# Exploring an antibody interface with a cyclophilin-like protein

The target is a cyclophilin-like domain-containing protein from Bacillaceae: MQDTRIKLEFNGHTVIVKMYDHPTSRDFIERLPLSLPFKDYANNEKISVLEEPLTVKDAPAGSKPSAGDLAYFSPWGNLALFYGDYDFSPGLILLGKMEEGGEHIKNMQDETIVRLEKMN

The starting antibody Fv, with heavy (HC) and light (LC) chains each numbered sequentially: VH: QVQLVQSGAEVKKPGSSVKVSCKASGGTSRRLDISWVRQAPGQGLEYLGWILVEISLAKYNEKFKGRVTITADKSTSTAYMELSSLRSEDTAVYYCARNEFTSDDFTALPYWGQGTMVTVSS VL: DVVMTQSPLSLPVTLGQPASISCRSSQSIVSADGSTMLYWFQQRPGQSPRRLIYKLSNRDSGVPDRFSGSGSGTDFTLKISRVEAEDVGVYYCMQALEPMYTFGQGTKLEIK

Backbone model:
């Protein structure tokens, strides 16, 4: 449909994410802007559990994440900012790919508030 | 083999607090979560909340928000549920349960603890 | 919030006869891969709940084949083809599409 980008801002850094176009990503984009605390998980990703779950309509059964992916893990209802690769994960839905600034994700401190918003 | 072992029965006075433990063992899932469910005598199952043990991130049923605190110690794979300002209506069996995550699938709550009876009486 | 509604709440059954328990969700509980996130639990007197059926129709290991789950849309059914004395207890449906998970009210199965 449309090329949509969002930005993530924290600690003076900006990360640009190119969003995929499917029901889950559209649901997420419609909720922006958001300010969310993130915590490291398993030295591979930063996660934040959403207040309300996203739709999983028409999503694939799972995905194999790579560093730079923005994803949603439906079993826990969390966003994930991947800075490492991992095996195929049932319930993981890729929302977009970081085009710029993704190198700053790994060193984000626990409980950092990330502001997520659409770009104009 | 996967096990969830809970702490023993408790008798408490109204206005006090109770803390129930749930130790997980067995299984090799990267994704350890613990759910808490209670059942008053003769009543149905009521979901209290859940926790991601690795990062101690808890979420609560709105009905219990402000009275329930769920915590974890990842080094011992143990979750705790604390209920404060106890009332007689909090008399119930408290269960912990966990999800199963495999490389091929996610399924909800195949494993349950034995239950912890909490009795609130004057 | 996804509300799960069971009927009947009390189910007296003659040994050897079939039993059927209905569960309805207030909205779709179908996940991304097309799986219906509907679970059935059995709780025998004095015991913890035991999962019988996961994702609509899949029996857990050790569950007798007289138990079956089915459904379409928001209407789901647990069937016991021939009730045995050990089947006495309370049966709960549960949705697991989204946390917080929600349970039906329970159906108490008794031998009459």
């Amino acid at each position: 449909m449309q090329d949509t980008r969002i930005k993530l801002e924290f600690n003076g850094h900006t990360v640009i994410v190119k969003m995929y176009d499917h029901p889950t990503s559209r649901d997420f984009i419609e909720r922006l802007p958001l300010s969310l605390p993130f915590k490291d998980y398993a030295n591979n990703e930063k996660i934040s559990v959403l207040e309300e779950p996203l739709t999983v309509k028409d999503a694939p059964a799972g995905s194999k994440p790579s560093a730079g992916d923005l994803a949603y893990f439906s079993p826990w209802g969390n966003l994930a900012l991947f800075y490492g690769d991992y095996d195929f994960s049932p319930g993981l839905i890729l929302l977009g790919k970081m085009e710029e600034g993704g190198e700053h994700i790994k060193n984000m401190q626990d409980e950092t508030i990330v502001r997520l918003e659409k770009m104009n | 083999q996967v096990q969830l072992v809970q702490s023993g029965a408790e008798v408490k006075k109204p206005g006090s607090s109770v803390k129930v433990s749930c130790k997980a063992s067995g299984g090799t899932s990267r994704r350890l979560d613990i759910s808490w469910v209670r059942q008053a005598p003769g009543q149905g199952l009521e979901y209290l909340g859940w926790i991601l043990v690795e990062i101690s991130l808890a979420k609560y049923n709105e009905k219990f928000k402000g009275r329930v605190t769920i915590t974890a110690d990842k080094s011992t794979s143990t979750a705790y549920m604390e209920l404060s300002s106890l009332r007689s209506e909090d008399t119930a069996v408290y269960y912990c349960a966990r999800n199963e995550f495999t490389s091929d699938d996610f399924t909800a709550l195949p494993y349950w603890g034995q239950g912890t009876m909490v009795t609130v009486s004057s | 919030d996804v509300v799960m509604t069971q009927s009947p709440l009390s189910l007296p059954v003659t040994l050897g006869q079939p039993a059927s328990i209905s569960c309805r969700s207030s909205q779709s509980i179908v996940s991304a891969d097309g799986s219906t996130m509907l679970y059935w639990f059995q709780q025998r007197p004095g015991q913890s709940p035991r999962r019988l059926i996961y994702k609509l129709s899949n029996r857990d290991s050790g569950v007798p084949d007289r138990f079956s789950g089915s459904g379409s849309g928001t209407d789901f059914t647990l069937k016991i083809s021939r009730v045995e004395a050990e089947d006495v207890g309370v049966y709960y449906c549960m949705q697991a599409l989204e946390p917080m998970y929600t349970f039906g009210q329970g159906t108490k199965l008794e031998i009459k």

Every structure and every effect on binding described here comes from computation, not from experiment.

## Design 1

HC T102→F is paired with LC E98→F. The threonine grazes target P90, and the glutamate rests against target P53. Predicted binding is essentially unchanged, so the starting design stays. Each phenylalanine repeats its predecessor's contact, suggesting that the rings find little extra to grip.

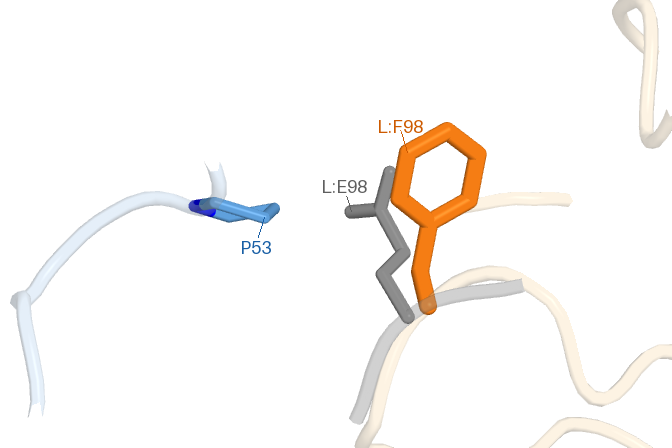
LC E98→F beside target P53, with the old side chain gray, the new one orange and target residues blue. Throughout, dashed lines are the polar contacts of just the one model drawn; the text counts only contacts that most of the models share.

## Design 2

HC S56→T alters a residue at the fringe of target K39, while HC F101→M removes a ring lying against target F73, P75 and W76. The modelled interface deteriorates. Threonine stays peripheral; methionine keeps F73 and reaches target P90 but loses P75 and W76. A flat ring probably suits that patch better, though neither replacement is tested alone.

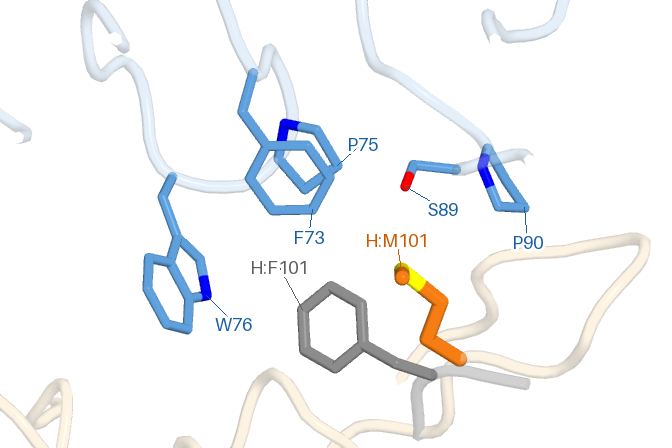
HC F101→M among target F73, P75, W76 and P90.

## Design 3

HC R30→S shortens an arginine that forms a salt bridge with target E45, leans on target Y86 and makes a backbone hydrogen bond to target Y41. This is predicted to diminish binding. Serine merely brushes Y41, apparently too short to reach the other partners.

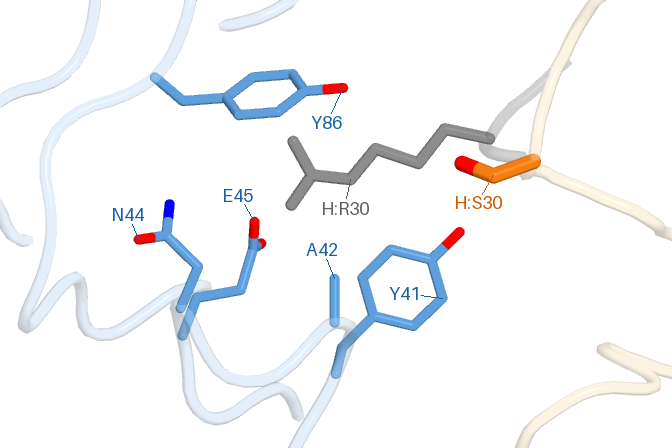
HC R30→S near target Y41, E45 and Y86.

## Design 4

HC R30→S again removes the partner of target Y41, E45 and Y86, now alongside HC D105→T at the edge of target P90. The modelled interface deteriorates. Serine only skims Y41 and Y86, threonine remains marginal, and HC I55 loses contact with Y41. Given Design 3, losing the arginine is the likely cause.

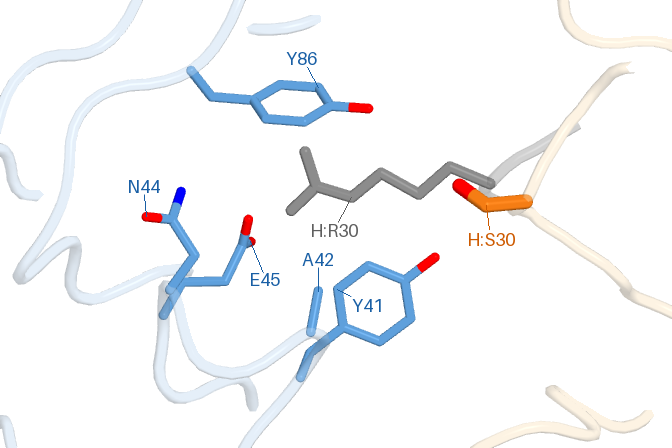
HC R30→S with target Y41, N44, E45 and Y86.

## Design 5

HC R31→L changes a residue touching target F73 and W76, and LC L97→E changes one without a lasting contact. Predicted binding holds level, and neither is kept. Leucine retains only W76, glutamate grazes target V56, and LC P99 gains contact with target P53 and W76. The gains and losses may cancel.

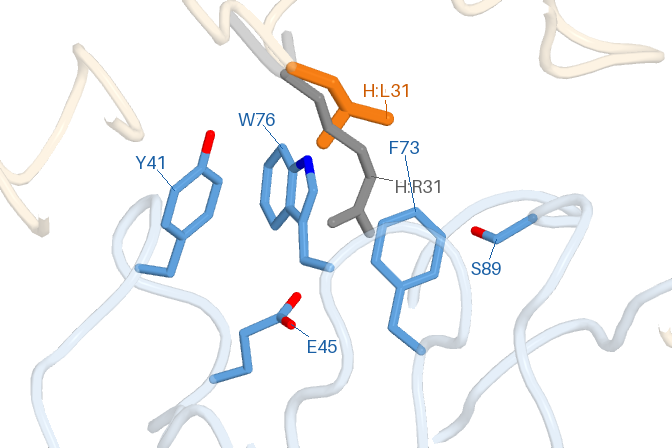
HC R31→L beside target F73 and W76.

## Design 6

HC R31→W comes with HC D33→L. The arginine lies against target F73 and W76, and the aspartate both touches and hydrogen-bonds to W76. The pair is predicted to diminish binding sharply. No reliable bound arrangement emerges, so crowding by the new tryptophan and loss of the hydrogen bond are only possible explanations.

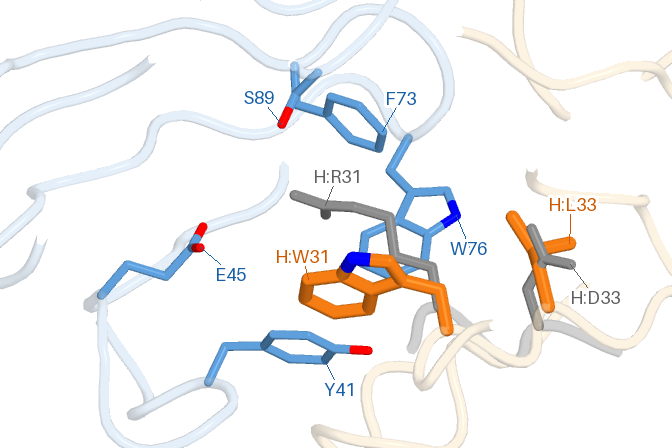
HC R31→W and HC D33→L overlaid on the earlier design's pose, near target F73 and W76.

## Design 7

HC L52→Y enlarges another side chain that sits against target W76. The modelled interface deteriorates severely, and the antibody cannot be placed with confidence. Perhaps a space that fits leucine cannot take a longer, rigid ring with a polar tip.

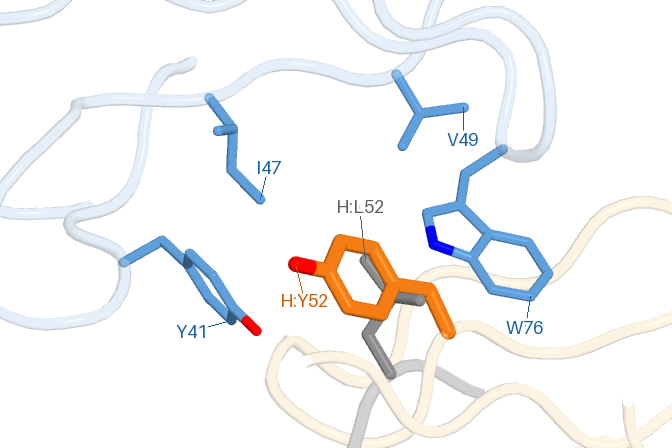
HC L52→Y among target Y41, I47, V49 and W76.

## Design 8

HC R31→K keeps a positive charge beside target F73 and W76, while HC S56→D puts an acid where serine brushes target K39. Predicted binding scarcely moves, leaving the start as the best design so far. Lysine preserves both aromatic contacts, plausibly through its long hydrocarbon stem. Aspartate forms no salt bridge with K39.

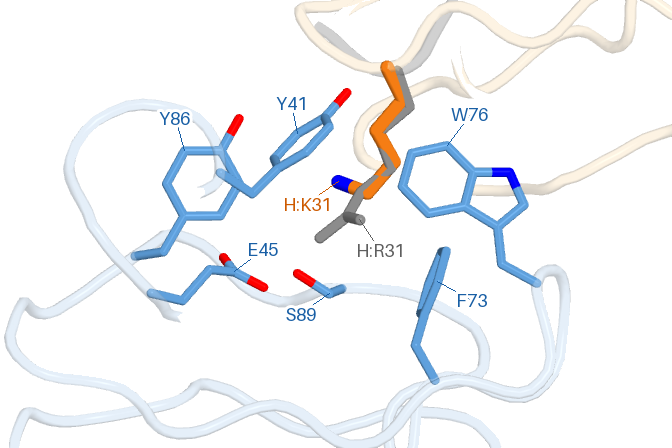
HC R31→K near target F73, W76 and S89.

## Design 9

HC L32→F is combined with HC S103→E. The leucine lightly touches target Y41, and the serine skims target F88 and P90. Together they are predicted to boost binding, and both carry forward.

HC F32 makes a backbone hydrogen bond to Y41. HC E103 settles against target D87, bringing like charges close together. The phenylalanine may help by positioning its loop for that bond, but the two contributions are not separated.

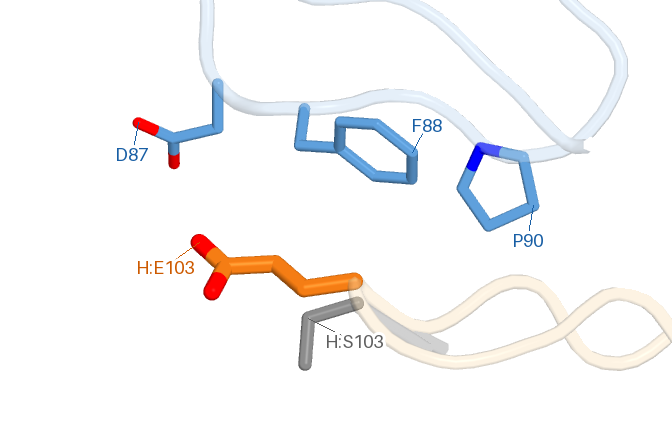
HC S103→E beside target D87, F88 and P90.

## Design 10

HC R30→Y replaces the arginine that pairs with target E45 and, in the best design so far, hydrogen-bonds to target Y86 as well as Y41. The modelled interface improves, and the tyrosine is kept.

The backbone bond to Y41 survives. Tyrosine nestles against target Y41, A42, N44, E45 and Y86 and hydrogen-bonds to N44 and E45. A broad ring tipped with a hydroxyl appears to serve this partly aromatic, partly polar site better than a salt bridge does.

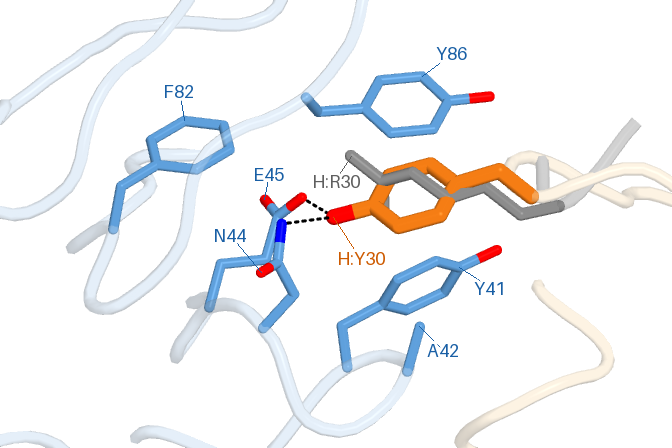
HC R30→Y among target Y41, A42, N44, E45 and Y86.

## Design 11

HC Y30→R withdraws the ring from target Y41, A42, N44, E45 and Y86, and HC P110→A changes a residue with no stable target contact. This is predicted to diminish binding. Arginine recovers its salt bridge but misses A42 and N44, while alanine gains no partner. The result mirrors Design 10, pointing to HC position 30.

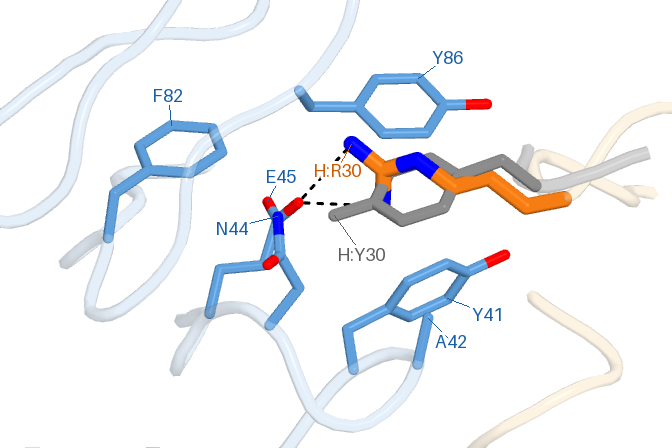
HC Y30→R near target Y41, N44, E45 and Y86.

## Design 12

HC Y30→N shrinks the partner of target N44 and E45, while HC I55→E puts a charge where isoleucine meets target K39, Y41 and I47. The modelled interface deteriorates greatly. Both positions keep their backbone bonds, but asparagine loses the ring's contacts and glutamate no longer packs against K39 or I47. HC F32 and E54 also lose their hold on Y41. Poorer packing at either site could be responsible.

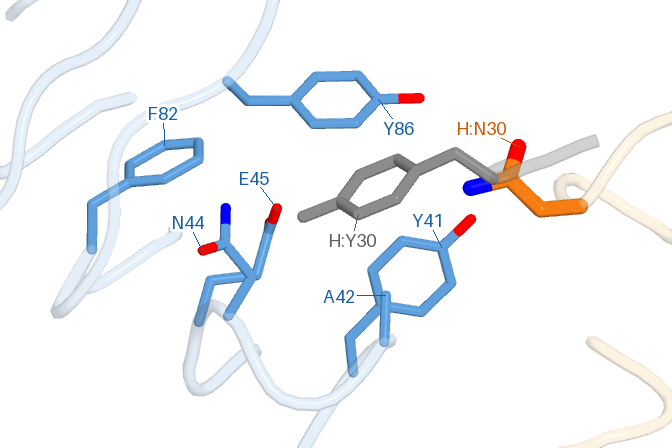
HC Y30→N with target Y41, N44, E45 and Y86.

## Design 13

HC Y30→G deletes the side chain spanning target Y41, A42, N44, E45 and Y86. This alone is predicted to diminish binding steeply. Glycine hardly reaches Y41, and its neighbours suffer too: HC R31 and F32 lose hydrogen bonds to target S89 and Y41, respectively, and HC D33 loses packing against target W76. The tyrosine probably steadies the whole loop, which flexible glycine cannot do.

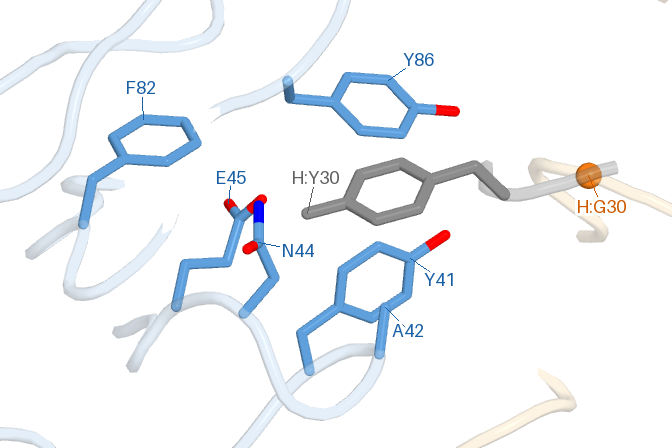
HC Y30→G beside target Y41, A42, N44, E45 and Y86.

## Design 14

HC Y30→Q swaps the ring beside target N44 and E45 for an amide, and HC D105→F alters a glancing contact with target P90. The modelled interface deteriorates markedly. Glutamine keeps only the backbone bond to target Y41, HC R31 and F32 again lose their hydrogen bonds, and phenylalanine stays peripheral. A polar group alone seems a poor substitute for the tyrosine.

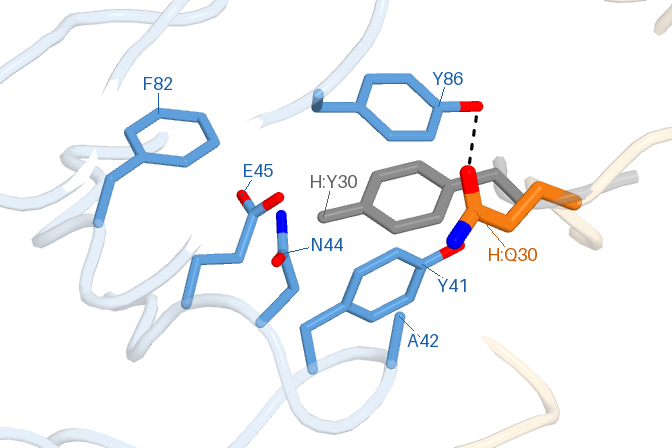
HC Y30→Q among target Y41, N44, E45 and Y86.

## Design 15

HC S56→N changes a serine that now has no steady contact, while HC E103→S removes the acid pressed against target D87. The combination is predicted to boost binding and becomes the best design so far. Asparagine just reaches target K39, and serine brushes target F88 and P90. Relief of charge repulsion is a plausible reason, although the asparagine may also contribute.

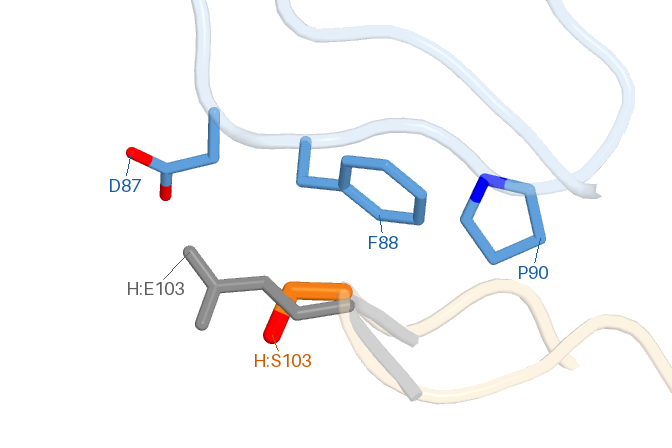
HC E103→S near target D87, F88 and P90.

## Design 16

HC Y30→T is joined by HC R31→D. The tyrosine occupies the site around target Y41 and E45; the arginine touches target F73 and W76 and hydrogen-bonds to target S89. The modelled interface deteriorates drastically, leaving no trustworthy pose to inspect. Losing the ring is probably costly, and a short acid is unlikely to reproduce arginine's packing.

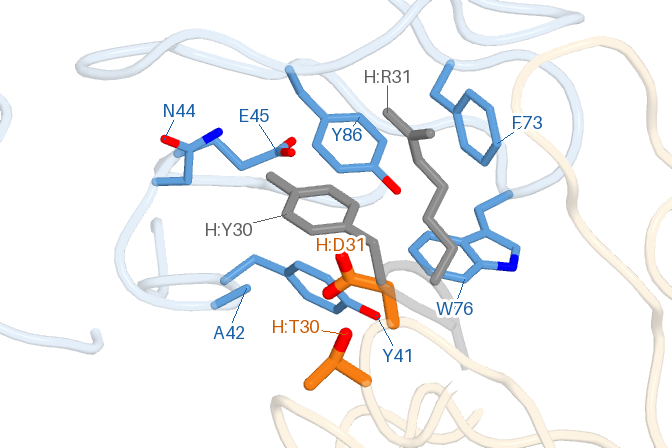
HC Y30→T and HC R31→D overlaid on the earlier design's pose, near target Y41, E45, F73 and W76.

## Design 17

LC E98→W puts a large ring where glutamate now only grazes target P53. Predicted binding is about the same, and the replacement is not kept. Tryptophan lies more fully against P53, but as with phenylalanine in Design 1, this contact seems to add little.

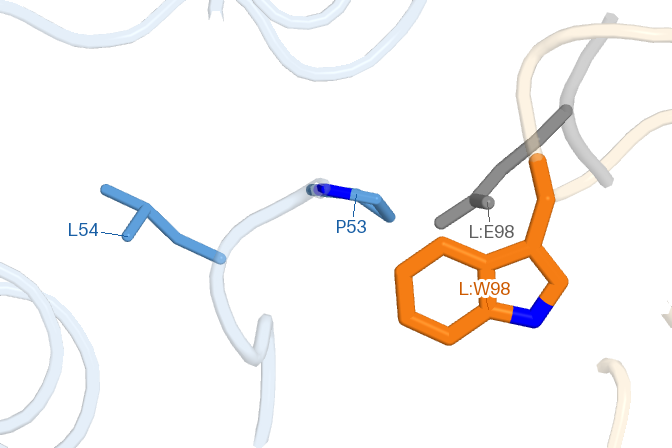
LC E98→W beside target P53 and L54.

## The final design

The best overall is Design 15, carrying HC R30→Y, L32→F and S56→N: VH: QVQLVQSGAEVKKPGSSVKVSCKASGGTSYRFDISWVRQAPGQGLEYLGWILVEINLAKYNEKFKGRVTITADKSTSTAYMELSSLRSEDTAVYYCARNEFTSDDFTALPYWGQGTMVTVSS VL: DVVMTQSPLSLPVTLGQPASISCRSSQSIVSADGSTMLYWFQQRPGQSPRRLIYKLSNRDSGVPDRFSGSGSGTDFTLKISRVEAEDVGVYYCMQALEPMYTFGQGTKLEIK

Together these replacements are predicted to boost binding greatly over the start, and the interface is modelled with confidence.

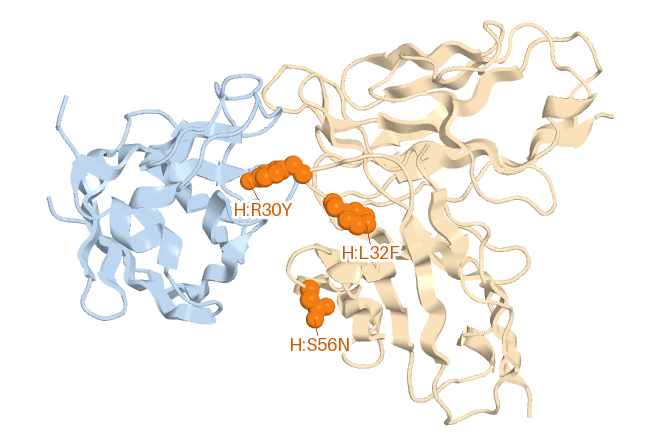
The final complex, with the target pale blue, the antibody pale orange and side chains that differ from the start as orange spheres.

## What this target wants from a binder

The predictions favor an interface led by the heavy chain. The clearest preference is for tyrosine at HC 30, packing against target Y41 and Y86 while hydrogen-bonding to target N44 and E45. HC F32 and N56 accompany gains, though neither is tested alone.

Around target W76, the favored arrangement has a medium-sized hydrophobic residue at HC 52 and, on evidence from paired replacements, a hydrogen-bonding aspartate at HC 33 and an aromatic ring at HC 101. HC 31 appears to accept arginine, lysine or leucine, all of which offer aliphatic surface. HC 55 likely needs hydrophobic bulk against target K39, Y41 and I47.

The predictions argue against small or amide side chains at HC 30, added bulk beside target W76 and, more tentatively, an acid facing target D87. Aromatic rings at HC 102 or LC 98 bring no evident benefit.